# A minibinder for a Helarchaeota PqqD family protein

A phenylalanine on a strand of the target, a PqqD family protein from a Candidatus Helarchaeota archaeon, meets side chains from several parts of a 70-residue minibinder. Nothing here is measured: structures and outcomes alike are computed predictions.

Target: MAKLKLSEDVEIEEKEEYISRELGAVLVNYQTTKFYETNDTGTFIIKLIQGSKTTDEIVEAICAEYEVDEATAQEDFDEFIGKLQQYELIEG

Starting binder: SNNNKMISIKPVKLSKEEAEKIRELFKKILSKKQLEKFEEFYVDVDPEVAKLMIRLIEKKIEKKREKENQ

The two are predicted to dock like this:
Amino acid sequence: MAKLKLSEDVEIEEKEEYISRELGAVLVNYQTTKFYETNDTGTFIIKLIQGSKTTDEIVEAICAEYEVDEATAQEDFDEFIGKLQQYELIEG
Amino acid sequence: SNNNKMISIKPVKLSKEEAEKIRELFKKILSKKQLEKFEEFYVDVDPEVAKLMIRLIEKKIEKKREKENQ
């Protein structure tokens, strides 16, 4: 999938100040009434999705920001996207 | 794969106190049918997570009020 989109009923709230790497933001899906918490890296990715970056651009950004190889970034990204789909947080 | 996940997302589990507060806020933006989907179970949640949840809903309430006053 070249571009991803948050589902229409999904909103995100980022932490106001640094707390820890394990809490970056909270998401809500108003259709399901479920809340999700994500770490700093997940927040980074979701902001790129909101900015209409392609999947290739997001993986590249992960590699640059976190100094990890492409294979590791791609694997973790794919797993994360799978969870976003499972939780109905992205369209598709 | 790596057991130390670089990227994490998981469901939030609500305490009774937080669930009651969230339910009251949801009444302002959700229909009765939608609110019936809201399920509670009681665990200790990180206070910072709860703060972000409440802020999310409060912002939604404010946006709804602005739209209605257009």
């Amino acid at each position: 999938m070249a571009k991803l989109k948050l589902s229409e009923d999904v909103e995100i709230e980022e932490k106001e100040e640094y707390i820890s790497r394990e809490l970056g933001a909270v998401l809500v899906n108003y259709q399901t009434t479920k809340f999700y918490e994500t770490n700093d890296t997940g927040t980074f990715i979701i902001k790129l999705i909101q900015g209409s970056k392609t999947t290739d651009e997001i993986v590249e950004a992960i590699c640059a920001e976190y100094e990890v190889d492409e294979a590791t970034a791609q694997e973790d990204f794919d797993e994360f996207i799978g969870k976003l789909q499972q939780y109905e947080l992205i369209e598709g | 794969s790596n057991n130390n996940k670089m990227i994490s997302i998981k469901p939030v589990k609500l305490s009774k106190e937080e669930a009651e507060k969230i339910r009251e806020l949801f009444k302002k933006i959700l229909s009765k049918k939608q609110l019936e989907k809201f399920e509670e179970f009681y665990v200790d949640v990180d206070p910072e997570v709860a703060k972000l949840m409440i802020r999310l809903i409060e912002k939604k309430i404010e946006k709804k009020r602005e739209k209605e006053n257009q």

That phenylalanine is F35. A short binder strand pairs with the target backbone beside it, while binder helix 3 lies across the neighboring strands. Each variant mutates the incumbent, the best binder so far.

## The strand entrance and helix 3

The first variant combines S8E and V49Q. Binder S8 makes backbone hydrogen bonds with target T38 and N39, and V49 touches target L23. With both mutations, the binder may well hold the target much as before, by prediction. E8 preserves the backbone bonds, while Q49 trades L23 for a hydrogen bond to target E37, perhaps an even exchange.

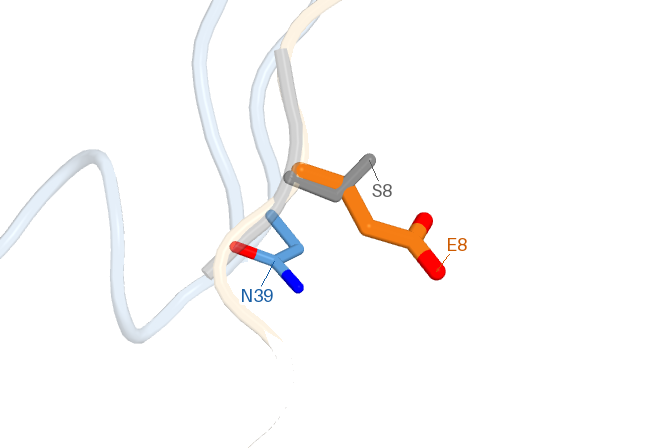
S8E beside target N39, with the old side chain gray, the new one orange and target residues blue. Here and below, any dashes link polar atoms that lie close in one sampled model; some don't hold up in repeat predictions, and the text doesn't count them.

S8N replaces the same serine, which also rests against target N39. Under S8N, the predicted interface becomes neither stronger nor weaker. The packing goes but the backbone bonds persist, suggesting that they matter more.

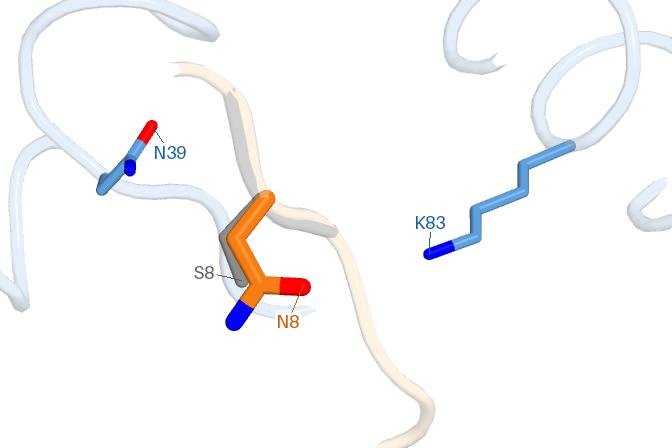
S8N with target N39 and K83.

R55F removes an arginine that lies against target E13 and pairs with E16. The mutant is expected to bind about as the incumbent does. F55 keeps the E13 contact without the salt bridge, which probably contributes little.

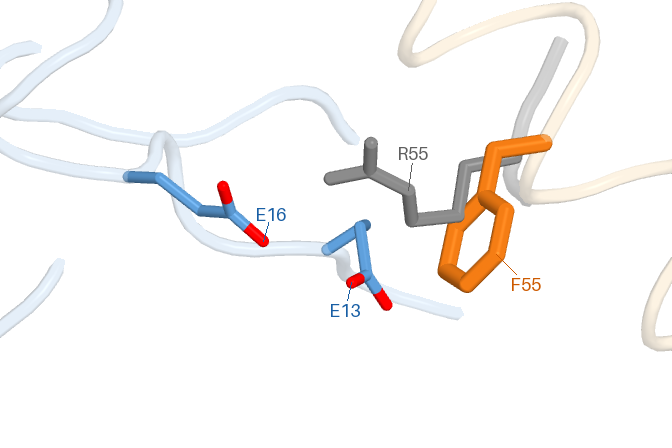
R55F with target E13 and E16.

I57V shortens a side chain touching target F35. It has no clear effect on predicted binding. Valine still reaches the ring, so the missing carbon seems dispensable.

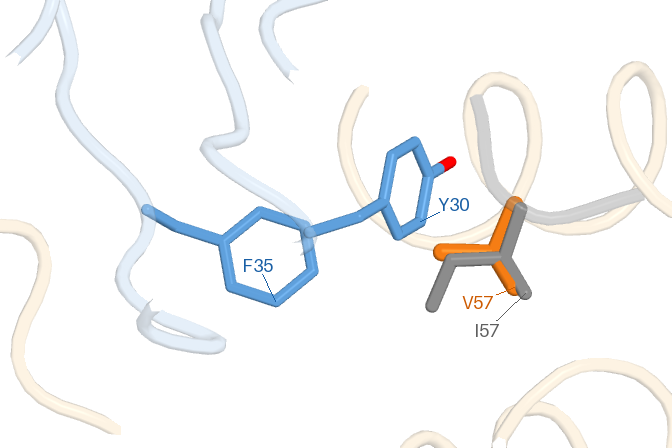
I57V with target Y30 and F35.

K60Y replaces a lysine that pairs with target E11 and leans on Y30. With K60Y, the binder is predicted to bind far more avidly, and this variant becomes the incumbent. Y60 gives up the salt bridge but stays on Y30, and binder L56 gains contact with target F35. An aromatic ring probably suits the neighboring tyrosine better than a flexible, charged chain.

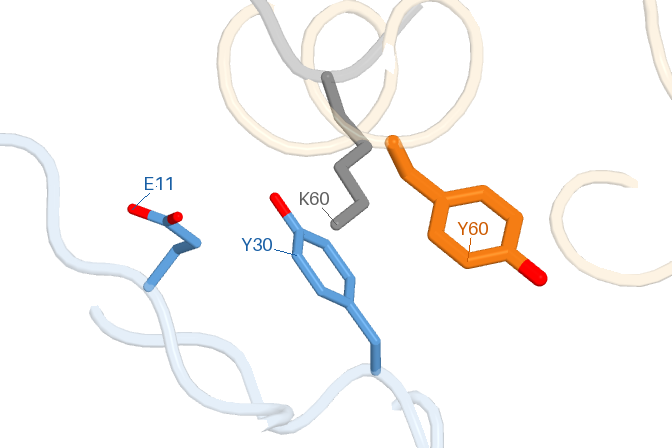
K60Y with target E11 and Y30.

K10R and K59R come together. Binder K10 pairs through its backbone with target E37, and K59 forms a salt bridge with target E13. Under these mutations, the modelled interface becomes weaker. R10 keeps the pairing and R59 adds a bridge to target E11, so the contacts do not explain the decline.

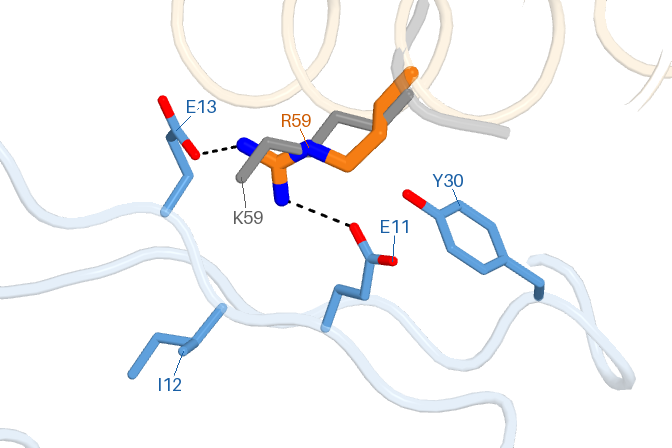
K59R with target E11, I12, E13 and Y30.

## The binder strand and its surroundings

S8D and K10L alter residues whose backbones bond to target T38, N39 and E37. The double mutant is expected to bind far less avidly than the incumbent. Those bonds survive, and D8 even pairs with target K83. Losing a positive charge near E37 while adding a negative one may suit this acidic target poorly, but neither mutation is tested alone.

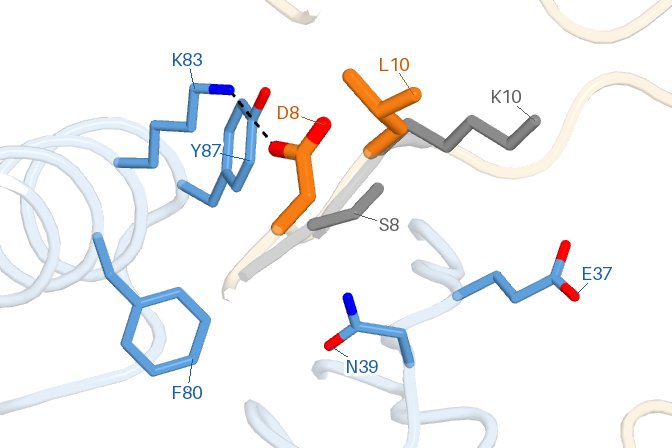
S8D and K10L with target E37, N39, F80, K83 and Y87.

I7Y replaces an isoleucine nestled among target T41, I45, D76 and F80. It greatly weakens predicted binding. Y7 retains D76 and F80 but loses T41 and I45, as though the ring were too large to enter this hollow between helices.

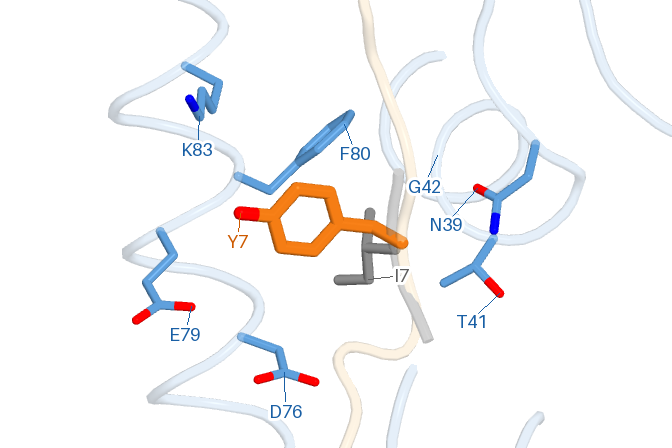
I7Y with target N39, T41, G42, D76, E79, F80 and K83.

I9L is paired with P11S. Binder I9 sits among target Y36, T38, F80, K83 and Y87, while P11 touches Y36 and Y87. With these mutations, the model has the binder holding far less avidly. L9 reaches target L84 but leaves Y36 and T38, and S11 loses Y87. Poorer cover of these aromatic rings is a plausible cause, though either mutation could be responsible.

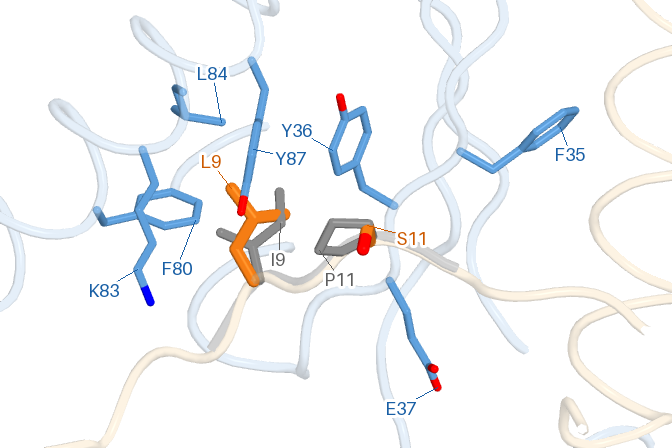
I9L and P11S with target F35, Y36, E37, F80, K83, L84 and Y87.

K10R returns alongside E48H. Binder K10 has its backbone pairing with target E37, and E48 lies against target K15. Under this pair, the computed interface becomes much weaker. R10 adds a salt bridge to E37, and H48 moves to target I19 and S20, hydrogen bonding to the I19 backbone. Removing an acid beside K15 might hurt, but K10R appears in both this and an earlier losing variant.

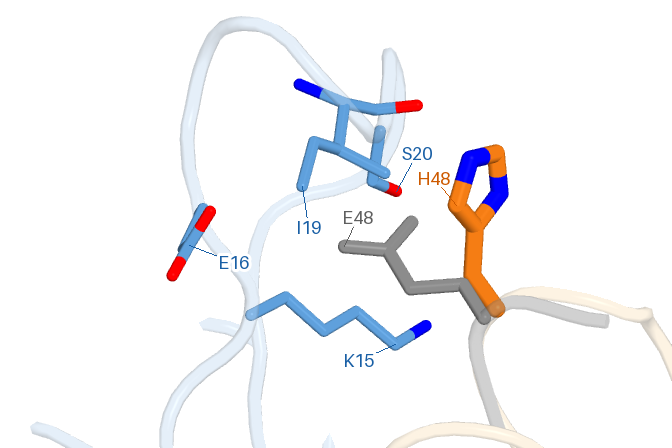
E48H with target K15, E16, I19 and S20.

S8T and Y42L change the serine beside target N39 and a loop tyrosine with no persistent target contact. The mutant is predicted to bind more avidly and becomes the incumbent. T8 keeps the backbone bonds and adds a hydrogen bond to N39, while L42 stays off the interface. Threonine may favor the extended backbone, or leucine may help the binder's fold; their effects cannot be separated.

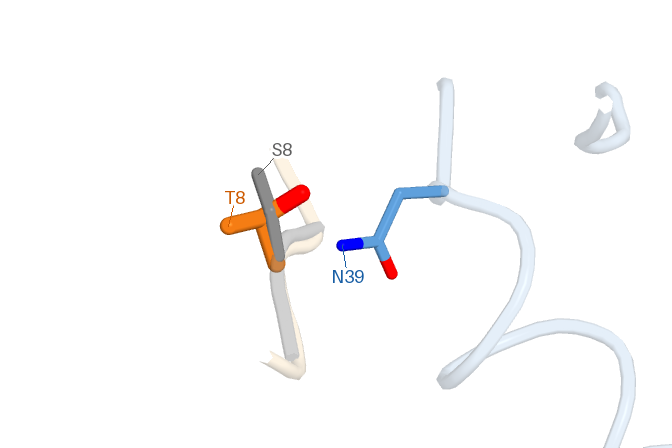
S8T with target N39.

I9F and V12A enlarge the residue between target Y36 and F80 and shrink one resting on target F35 and Y36. Together they sharply weaken predicted binding. The model cannot place the binder reliably, so new contacts cannot be read. Crowding at position 9 and lost packing at 12 are both possible.

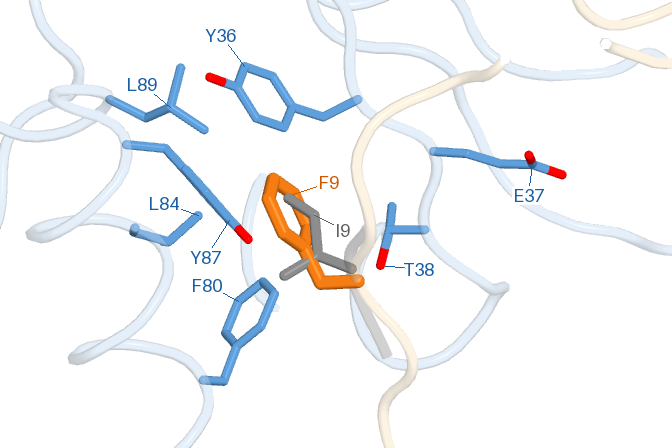
I9F with target Y36, E37, T38, F80, L84, Y87 and L89.

## The face of the target's sheet

L56Q replaces a leucine touching target E11, I12, E13, V26, L27, V28 and F35, with a hydrogen bond involving the backbone at Y30. With L56Q, the binder is expected to bind far less avidly. Q56 retains only E11, E13 and V28. A polar amide is probably a poor fit for this largely hydrophobic patch.

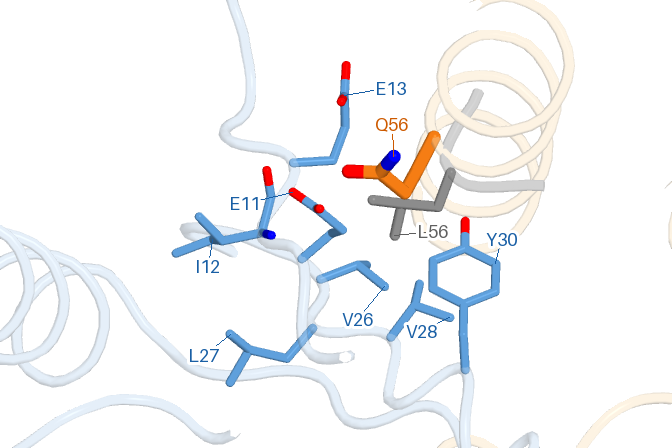
L56Q with target E11, I12, E13, V26, L27, V28 and Y30.

V43T and V49T alter a loop valine without lasting target contact and a helical valine now touching target V26. Under these mutations, predicted interface strength is about unchanged. T43 remains uninvolved, and T49 exchanges V26 for a hydrogen bond to target E37. Binder T8 loses its added bond to target N39, hinting that this bond is not essential.

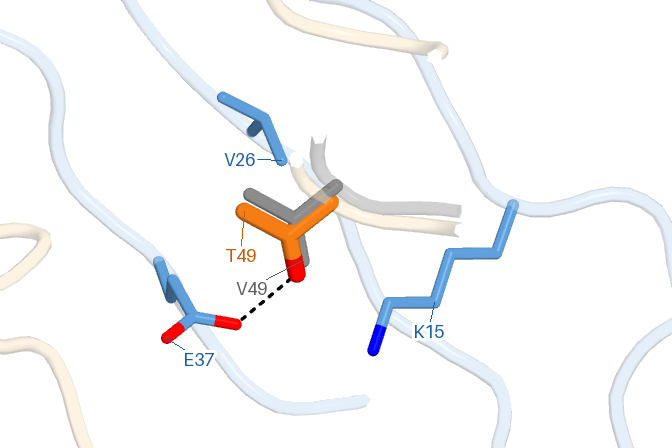
V49T with target K15, V26 and E37.

I22V and Q34E change a helix 1 residue on target F35 and a helix 2 residue with no regular target contact. The mutant should, by prediction, bind much as the incumbent does. V22 still touches F35 and E34 stays clear, so a smaller hydrophobic side chain seems sufficient at 22.

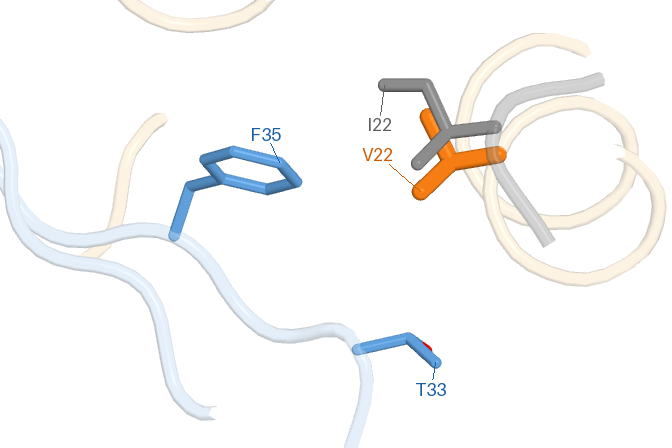
I22V with target T33 and F35.

V49T alone again replaces the valine against target V26. It leaves predicted binding essentially unchanged. T49 again hydrogen bonds to target E37, apparently offsetting the lost packing.

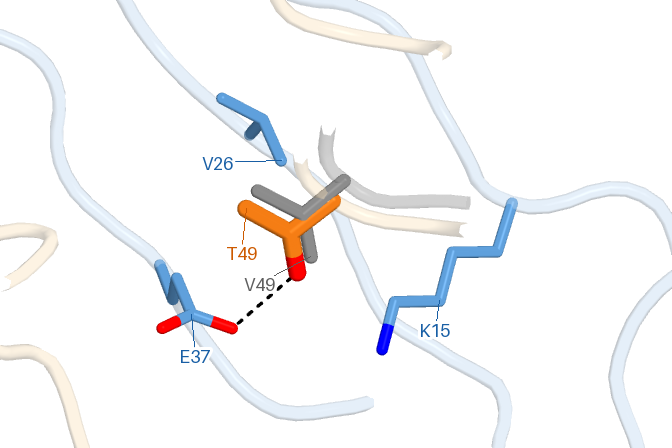
V49T with target K15, V26 and E37.

V12L and I22E change residues that both touch target F35, with V12 also on Y36. With this pair, the binder is predicted to bind less avidly. L12 extends to target V26 and E37, but E22 only grazes F35. Replacing hydrophobic cover with a charge is a plausible cost, although the larger leucine could also be responsible.

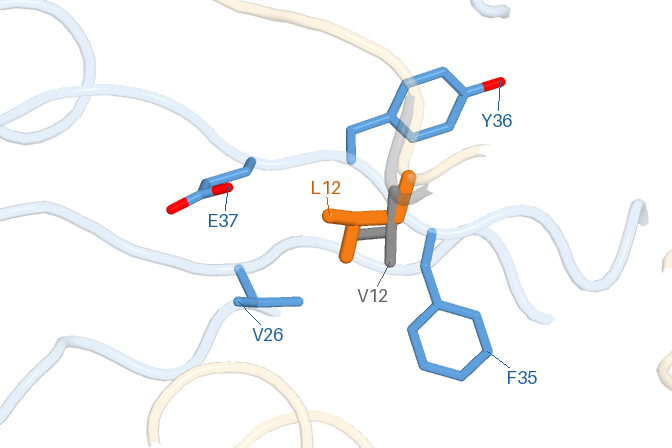
V12L with target V26, F35, Y36 and E37.

## The N-terminal tail and position 49

N4L and V49R replace a tail asparagine with no stable target contact and the valine on target V26. Under these mutations, the modelled interface becomes weaker. L4 settles against target I62, Y66, V68 and D76, and R49 pairs with target E37. However, binder M6 loses its hydrogen bond to target T41, and binder E48 leaves target S20. The new contacts may come at the expense of established ones.

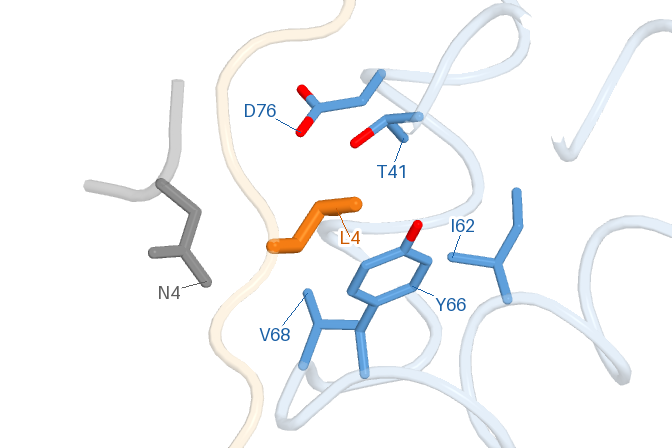
N4L, with the old binder laid onto the new pose, beside target T41, I62, Y66, V68 and D76.

## The whole interface

The best design carries K60Y, S8T and Y42L. It has a confidently modelled interface and is predicted to bind far better than the starting binder.

Final binder: SNNNKMITIKPVKLSKEEAEKIRELFKKILSKKQLEKFEEFLVDVDPEVAKLMIRLIEKYIEKKREKENQ

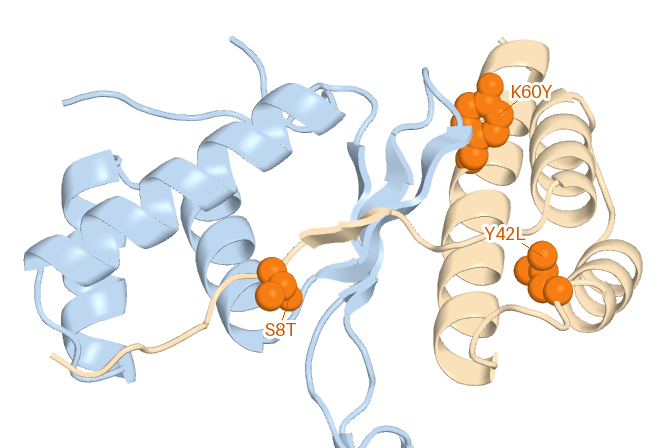
The final complex, with the target pale blue, the binder pale orange and side chains that differ from the start as orange spheres.

The predictions favor backbone pairing with target F35, E37 and N39, supported by closely fitting hydrophobic side chains. On the binder, that means isoleucine at 7 for the target's T41/I45/F80 hollow, leucine at 56 on the sheet, and tyrosine at 60 against target Y30. With less certainty, since the evidence comes from paired mutations, they favor keeping I9 and P11 against target Y36 and Y87, and small hydrophobic residues at 12 and 22 around target F35.

Binder position 8 accepts several polar residues, with threonine in the best design. Position 49 tolerates glutamine or threonine, 55 phenylalanine and 57 valine, while K10 and E48 are safest left alone. The predictions argue against a bulky ring at 7, a polar residue at 56, and adding salt bridges for their own sake: every variant in which a mutated residue gains one fares worse.